Side-chain changes in a minibinder against a glyoxalase-like protein

Our target was a glyoxalase-like domain-containing protein from Actinomycetes. Its site consisted of a short helix, neighbouring strands and loops, and it mixed hydrophobic side chains with acidic ones and exposed backbone.

The target sequence was: MALAAYKDLCMDASDAHALGRFWSPLLGWDHHPHDDGDSCLRAGEAVEVWINTVPEPVTVKNRLHIDVNVTALEPLIAAGATVVDADSFSWITMRDPDGQDFCAFVRDEQREPQFYEMGWDVTGDASAARELAAWWADALGATATDHEDGSSSVTGITGAPFEAIVFAPVSEPKTVKNRIHIDVTTDDLDALVAAGATVQRPKGDDGIDWNLMTDPAGNEFCAFTPV

The starting binder, a helical protein of 85 residues, was: RKLWTKKEAIKIVNDVLDEKGPTPEGAEKLFEIIKEKYGKLTKKKLALLLAFALQVMIERYGEEGYELYKEFKKEFEKLYKEALK

Modelled complex:
Amino acid sequence: MALAAYKDLCMDASDAHALGRFWSPLLGWDHHPHDDGDSCLRAGEAVEVWINTVPEPVTVKNRLHIDVNVTALEPLIAAGATVVDADSFSWITMRDPDGQDFCAFVRDEQREPQFYEMGWDVTGDASAARELAAWWADALGATATDHEDGSSSVTGITGAPFEAIVFAPVSEPKTVKNRIHIDVTTDDLDALVAAGATVQRPKGDDGIDWNLMTDPAGNEFCAFTPV
Amino acid sequence: RKLWTKKEAIKIVNDVLDEKGPTPEGAEKLFEIIKEKYGKLTKKKLALLLAFALQVMIERYGEEGYELYKEFKKEFEKLYKEALK
């Protein structure tokens, strides 16, 4: 039994309107700027990404990052992205206008979905990546698969716009709040806590309409309860 | 044949712009260098070359760099497509 359901993404930005304009065509969603400086990306009536203006800039590589399918890179440069690493992997590491790393997979033909995967860096070795992938797979009622390169993927996430979340080991410790996090819904917050999540700020505290949580590795996520 | 790097590609683009400028003649020069040194590029390598060319032109020419790049790209891609026949 799933403990939670995937809802959407949250993304912190120095300029949420500018960042929304960048990601909108790349992810294939409509940008909706808000009067308070925030914005969102919508697939029809459904919000897929909330973009929140925050004062802090990017200081370290995001642990969660977006992988996209593209057929060309120059439109991304024209939109304000830069190429960071073109040589190390089969994909291209780029930075968006806010300074966030993302990965572009150059395809011979346009491949759907445009939002291909979400990458998730996990401090530790392959076992740390495997353990966190398993935790999220169980929480979301999805499937975890371990790979020979030390990464672990979670597939079959109902409601997710991407094909997989790929958990990969990194040596760097977590030092800052993640600028990208997932939102989930749950009917049983206590079960999520019993499974290893921690409530950082409960619904109602300072008027928030969600529970600010961390997973067993300390990654932030928001859990929404139906009432 | 040795795979080209970001640094090598940017150097080639800069050398072409130094010699010929962001002109149809520059696009032809770039095409000939790439064809001679690397032959047919993969989709990824072509995408990178064009991204680096735009990046360099923005650095050199500012906002006008994008307009100059569009005409440069048209000529380069015309030559490239003709060579694939």
């Amino acid at each position: 039994m799933a403990l939670a359901a995937y809802k959407d993404l949250c993304m912190d930005a120095s300029d949420a309107h500018a960042l929304g304009r960048f990601w909108s065509p790349l992810l294939g969603w409509d940008h909706h700027p808000h009067d308070d400086g925030d914005s969102c990306l919508r697939a029809g009536e459904a919000v897929e990404v909330w973009i929140n203006t925050v004062p802090e800039p990017v200081t370290v590589k995001n642990r969660l990052h977006i992988d996209v399918n593209v057929t060309a890179l120059e439109p991304l440069i024209a939109a304000g992205a830069t190429v960071v690493d073109a040589d190390s992997f089969s994909w291209i590491t780029m930075r968006d206008p806010d300074g966030q790393d993302f990965c572009a997979f150059v395809r011979d033909e346009q491949r759907e979905p445009q939002f291909y995967e979400m990458g998730w860096d996990v401090t530790g070795d392959a076992s740390a990546a495997r353990e966190l992938a398993a935790w999220w797979a169980d929480a979301l009622g999805a499937t975890a698969t371990d790979h020979e390169d030390g990464s672990s993927s979670v597939t079959g996430i109902t409601g997710a716009p991407f094909e997989a979340i790929v958990f990969a080991p990194v040596s760097e410790p977590k030092t800052v709040k993640n600028r990208i996090h997932i939102d989930v819904t749950t009917d049983d917050l206590d079960a999520l806590v019993a499974a290893g999540a921690t409530v950082q700020r409960p619904k109602g505290d300072d008027g928030i309409d969600w529970n600010l949580m961390t997973d067993p590795a300390g990654n932030e996520f928001c859990a929404f309860t139906p009432v | 044949r040795k795979l080209w790097t970001k640094k090598e590609a940017i150097k080639i683009v800069n050398d072409v712009l130094d010699e010929k400028g962001p002109t149809p003649e520059g696009a032809e020069k770039l095409f000939e260098i790439i064809k001679e040194k690397y032959g047919k590029l993969t989709k990824k390598k072509l995408a990178l070359l064009l991204a680096f060319a735009l990046q360099v032109m923005i650095e050199r020419y500012g906002e006008e760099g994008y307009e100059l790049y569009k005409e440069f790209k048209k000529e380069f891609e015309k030559l490239y497509k003709e060579a694939l026949k």

All structures, and all verdicts on whether binding rose, fell or held, were computed rather than measured. Each variant was made from the best design so far, the working design, and compared with it.

We began with K43Q and Y69R, and predicted affinity went sharply down. The binder's Lys43 had rested against target Thr71, and its Tyr69 had both touched and hydrogen-bonded to target Glu74. The variant could not be placed reliably, so its contacts were unknown, and the start remained the working design.

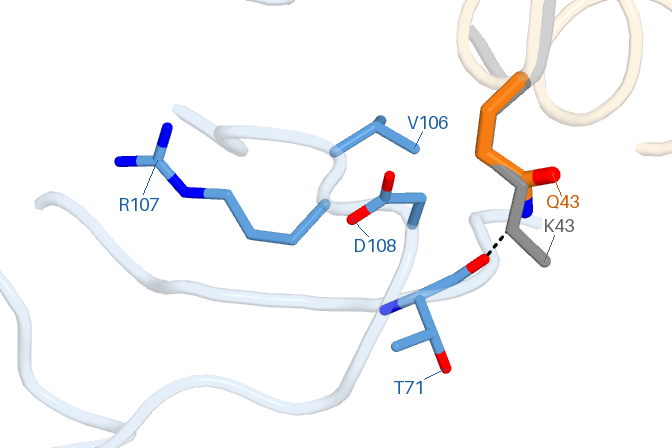
K43Q is shown near target Thr71, Val106, Arg107 and Asp108, with the old side chain gray, the new one orange and target residues blue. Each close-up shows one of several predicted models, with close polar atoms joined by dashes; the text follows the consensus of the predictions, so the two can differ.

For K43R, F52E and Q55S, the model expected binding to fall. Binder Arg43 hydrogen-bonded to the backbone of target Thr71, but Glu52 only grazed target Val83, where phenylalanine had packed, and Ser55 made little contact. Binder Leu48 also lost target Leu73 and Ile92. A charge beside a hydrophobic patch was one plausible cost.

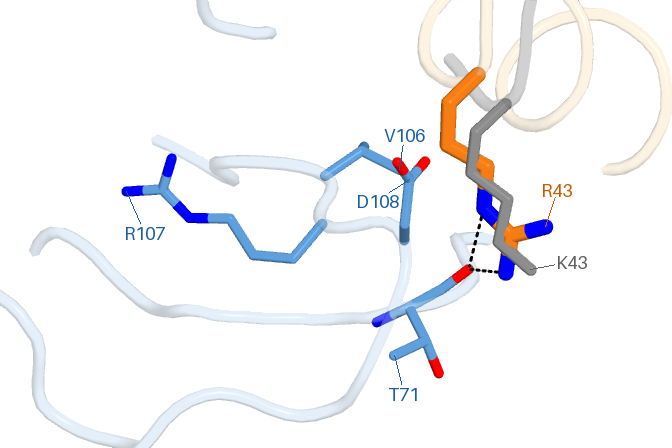
K43R is shown with target Thr71, Val106, Arg107 and Asp108.

With K44Q and K73R, binding was predicted to be comparable, and neither was kept. At binder position 44, glutamine gave up a hydrogen bond to the backbone of target Phe89 but added contact with target Val106. Binder Arg73, still positive, preserved the salt bridge to target Glu74.

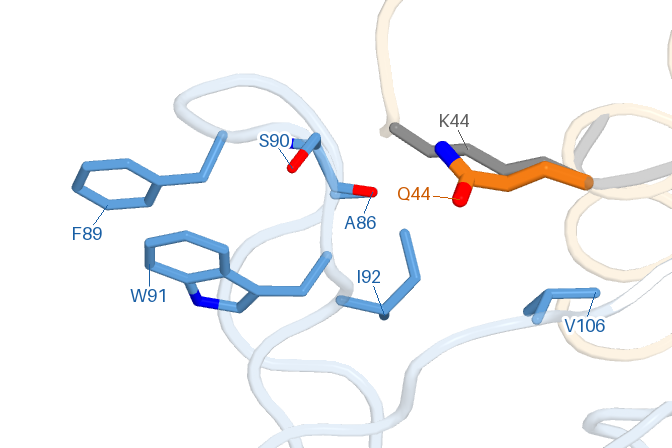
K44Q is shown with target Phe89, Ser90, Ile92 and Val106.

The K6L and K43Q variant's modelled grip was looser than before. Leucine could not supply the side-chain hydrogen bond from binder Lys6, in the first helix, to the backbone of target Val83. Without a trustworthy complex, however, the cause stayed open.

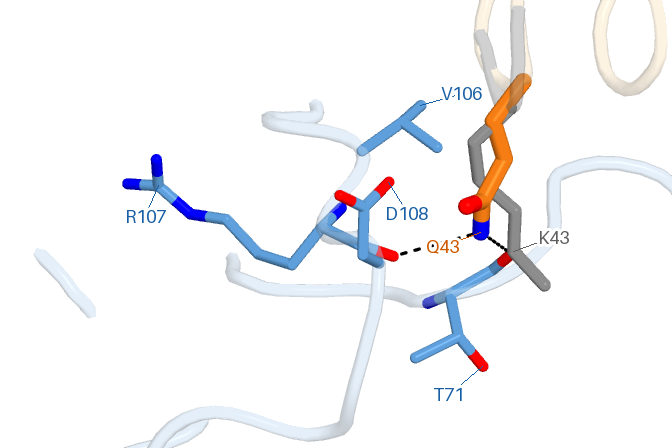
K43Q is shown beside target Thr71 and Val106 through Asp108.

With K43E and A51L, the predicted grip loosened. Binder Glu43 found no stable partner, while Leu51, in the third helix, reached target Glu74 as well as Leu73 and Ile77. The binder shifted, and its Lys44 lost target Phe89 and Ile92. The larger leucine may have displaced a helix that alanine had let sit close.

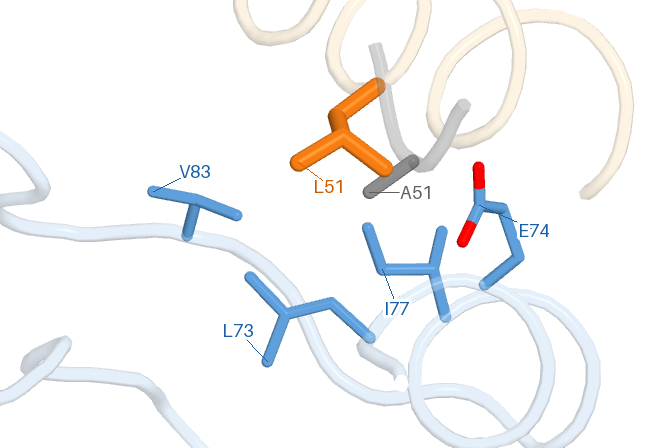
A51L is shown with target Leu73, Glu74, Ile77 and Val83.

K43F, Q55N and Y69W made for a weaker predicted binder. They removed the binder's Tyr69 hydroxyl, a good partner for target Glu74, and put a bulky ring where lysine had met target Thr71. No dependable placement emerged to show which mattered.

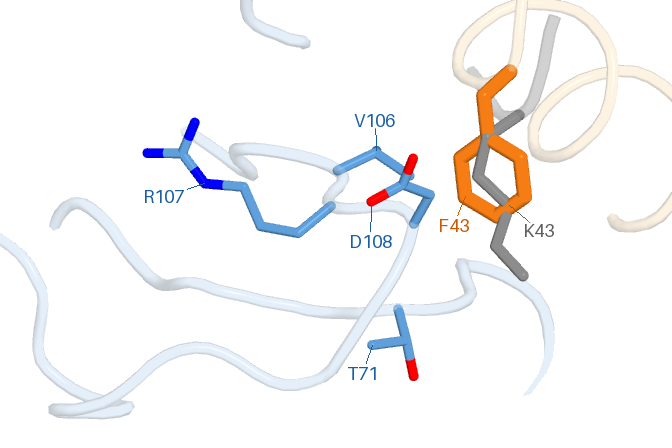
K43F is shown with target Thr71, Val106, Arg107 and Asp108.

For K40G, K43L and I58L, computed affinity came out flat. Binder Leu43 traded target Thr71 for Val106, Arg107 and Asp108, while binder Lys73 lost its packing against target Glu74. The binder's loop position 40 still had no lasting contact, and position 58 still only brushed target Ile77. Gains and losses may have cancelled, and the working design stood.

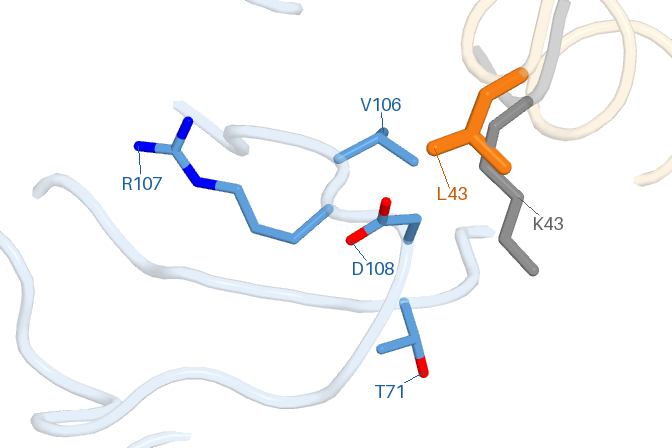
K43L is shown with target Thr71, Val106, Arg107 and Asp108.

For A47T and A51F, the model expected binding to fall steeply. Both binder alanines, a helical turn apart, had nestled against target Leu73, and Ala51 also against target Ile77. The variant had no reliable bound structure, but crowding was a reasonable inference, since a branched side chain and a ring had replaced two methyl groups.

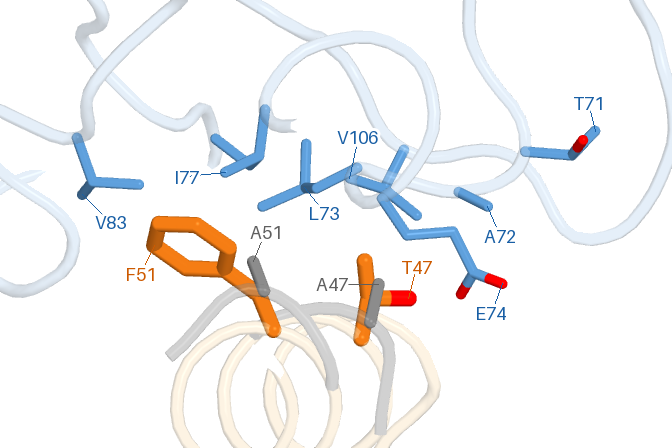
A47T and A51F are shown with target Leu73, Glu74, Ile77, Val83 and Val106.

With Y66L, binding was predicted to be better, and this became the working design. In the binder's fourth helix, tyrosine had leaned on target Ala78, which leucine scarcely reached. Elsewhere, binder Lys6 gained a hydrogen bond to the backbone of target Val84. This mutation alone earned the credit, although its local contacts did not explain why.

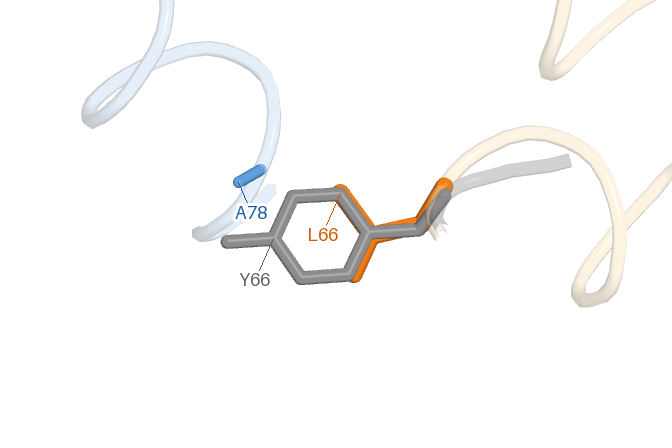
Y66L is shown with target Ala78.

The W4L and K43L variant's modelled grip was tighter than before, and both mutations were carried forward. Binder Leu43 again lay against target Val106, Arg107 and Asp108, whose carbon atoms could offer it a nonpolar surface. Binder position 4, in a loop, only skimmed target Asp87 before and after. The binder's Lys44 gained a hydrogen bond to the backbone of target Ala86, and its Lys45 a salt bridge to target Asp87, although some other hydrogen bonds disappeared. K43L had already appeared in a neutral variant, so it could not claim the gain alone.

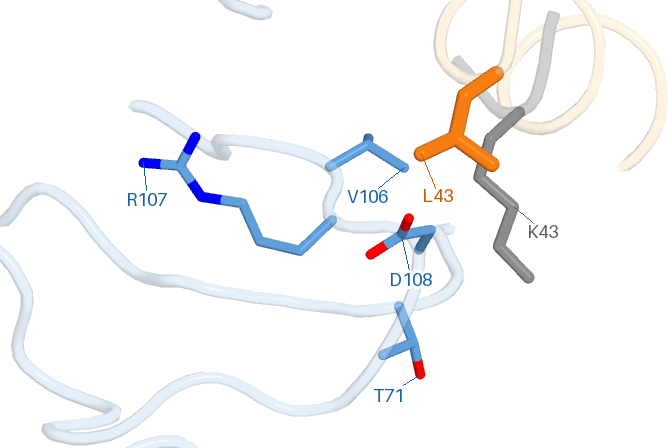
K43L is shown beside target Thr71 and Val106 through Asp108.

With K6L and A83D, the predicted grip loosened greatly. Binder Leu6 kept a main-chain hydrogen bond to target Asp87 but lost lysine's bond to target Val83, and binder Leu48 came away from target Leu73 and Ile92. The binder's own position 83 made no steady contact either way, so any harm from aspartate was probably indirect, perhaps through a less stable fourth helix.

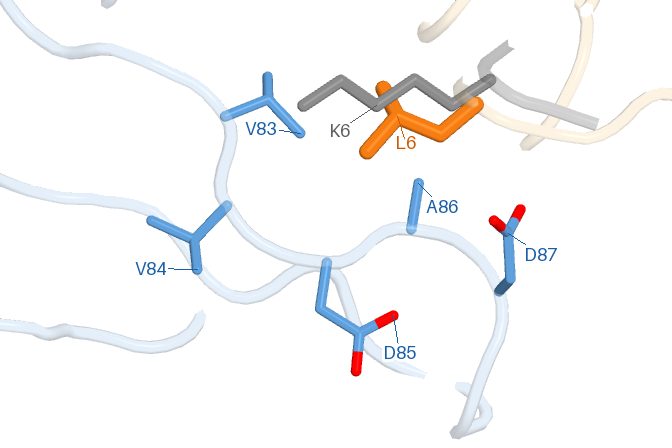
K6L is shown with target Val83 through Asp87.

L4M and A53T made for a stronger predicted binder, and both entered the working design. Binder Met4 hardly reached target Asp87, like the leucine before it, and position 53 stayed out of the interface. Binder Ala51 regained its packing on target Ile77, which suggested a subtle reseating of the third helix.

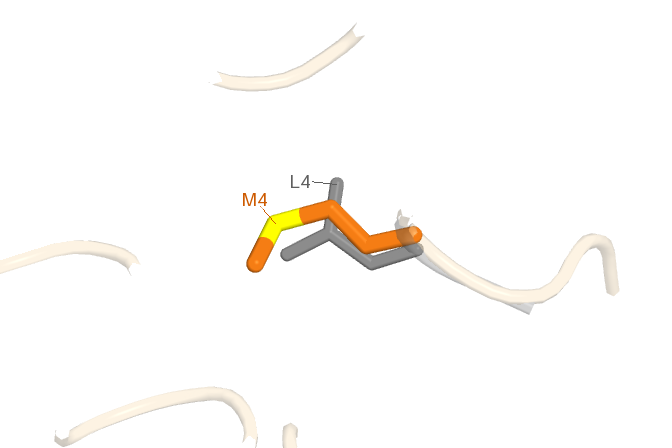
L4M is shown, with no target residue close enough to draw.

For K6I and K73H, computed affinity went down. Binder Ile6 settled against target Asp85 and Ala86 but lost the hydrogen bonds to target Val83 and Asp87. Binder His73, shorter than lysine and mostly uncharged, gave up the salt bridge to target Glu74. The added packing apparently did not repay those polar losses.

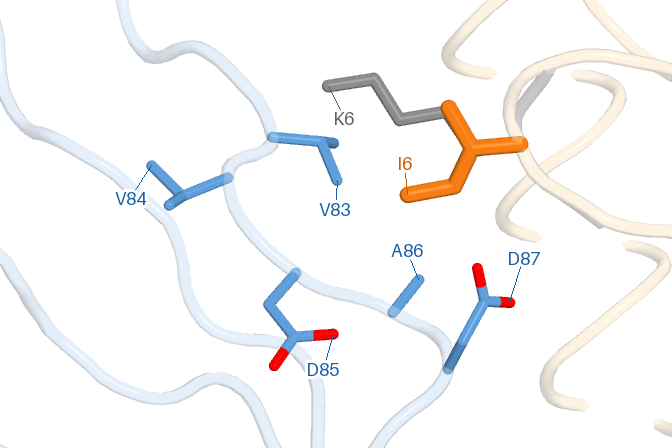
K6I is shown with target Val83 through Asp87.

For M4L, K6L and F52V, the model expected binding to rise, and all three were kept. This time binder Leu6 packed against target Val83 and Val84 while holding its main-chain bond to target Asp87. Binder Val52 no longer touched the target, and Leu4 remained peripheral. The binder's Thr5, Lys45 and Leu50 gained contacts with target Asp87, Ala86 and Glu74, respectively.

K6L had appeared in two poorer variants, both retaining binder Phe52. Removing that ring may have made room for leucine on target Val83, although no variant isolated the pair. Binder Leu48 lost target Leu73 and Ile92 here too, so that loss alone was a weak explanation for earlier setbacks.

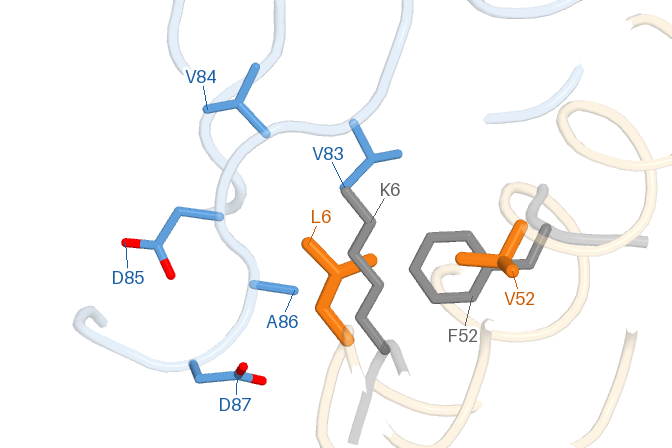
K6L and F52V are shown with target Val83 through Asp87.

With L6Y, A51V and L54W, binding was predicted to be far poorer. Binder Tyr6 left the two target valines for Ala86, and binder Val51 exchanged target Ile77 for Glu74. Binder Trp54 added target Ala78, but the binder's Leu43, Leu50 and Gln55 each lost packing. All three mutations added bulk, which may have pried the surfaces apart.

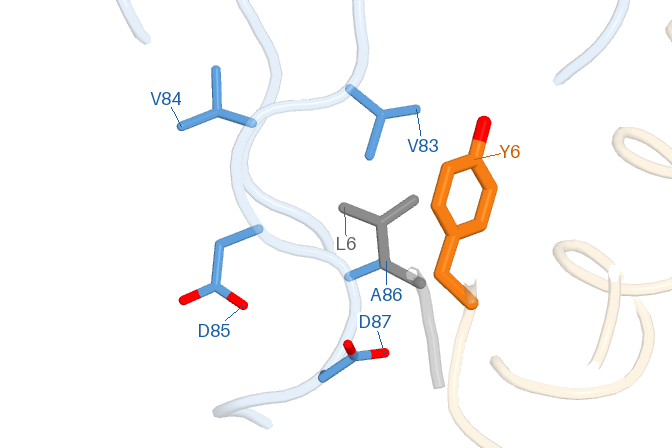
L6Y is shown with target Val83 through Asp87.

The K7F and L54A variant's modelled grip was looser than before. Binder position 7 had no stable target contact with either side chain. Binder Leu54 had covered target Glu74 and Ile77, which alanine could barely reach, and its neighbour Leu50 also lost target Glu74. Missing hydrophobic coverage seemed the likelier cause, despite some new packing elsewhere.

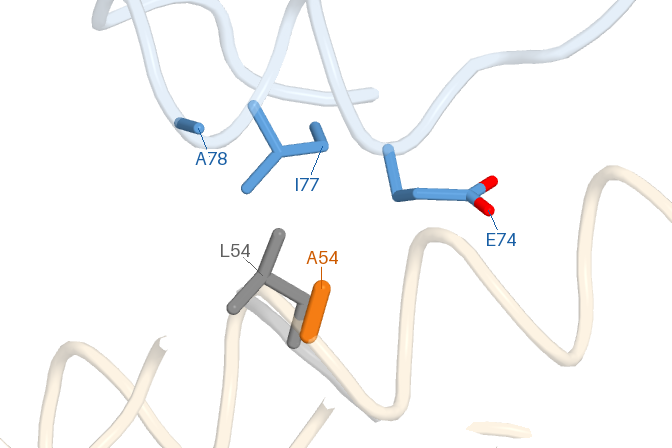
L54A is shown with target Glu74, Ile77 and Ala78.

With L43N and K73N, the predicted grip neither tightened nor loosened, and neither mutation was kept. Binder Asn43 replaced leucine's packing with a hydrogen bond to target Asp108. Binder Asn73 lost the salt bridge to target Glu74, and the binder's Glu77 now lay near that like charge. The new hydrogen bond may have offset these costs.

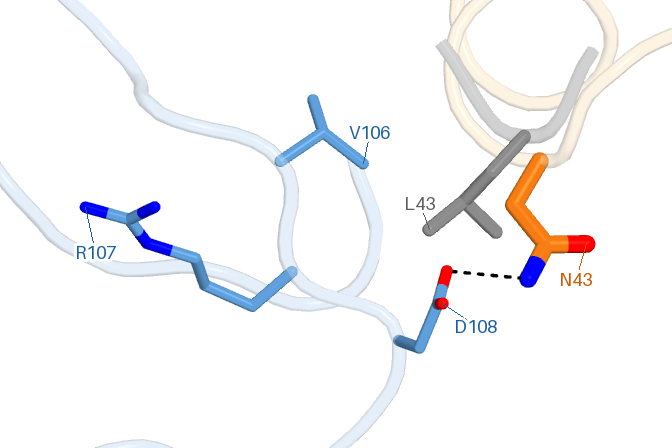
L43N is shown with target Val106, Arg107 and Asp108.

The best design overall was therefore the one reached with M4L, K6L and F52V. It differed from the start by W4L, K6L, K43L, F52V, A53T and Y66L, and it was predicted to bind far better, with a confidently modelled interface.

Its sequence was: RKLLTLKEAIKIVNDVLDEKGPTPEGAEKLFEIIKEKYGKLTLKKLALLLAVTLQVMIERYGEEGLELYKEFKKEFEKLYKEALK

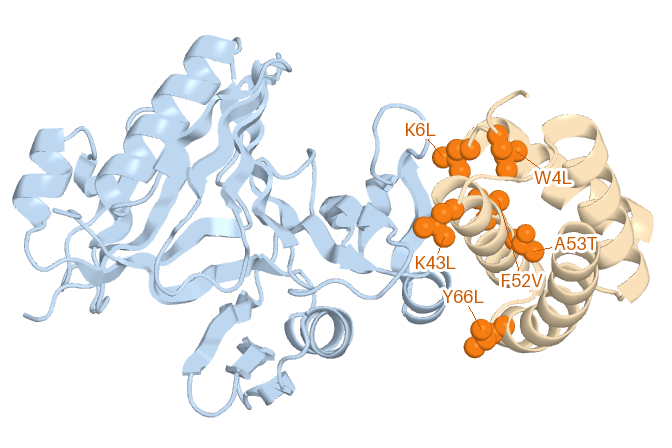
The final complex is shown with the target pale blue, the binder pale orange and side chains that differ from the start as orange spheres.

So what did this target want? The predictions favored a close-fitting third helix across target Leu73, Glu74 and Ile77, with small alanines at binder positions 47 and 51 and leucines at 50 and 54. They favored leucine at binder position 6, against target Val83 and Val84, when accompanied by valine at 52. At binder position 43, leucine suited the target's Val106 to Asp108 stretch, with asparagine an apparent alternative, and at binder position 66 leucine was preferred to tyrosine.

Around that core, the favored design used its Lys44, Lys45 and Gln55 to hydrogen-bond to the target's backbone. Its Lys45 also paired with target Asp87, and its Tyr69 and Lys73 with target Glu74, although the Lys73 bridge seemed dispensable in one setting. The changes to avoid, each seen only alongside other mutations, were enlarging binder positions 47 or 51, putting an acid at 52, replacing Tyr69, and making position 54 much smaller or much larger.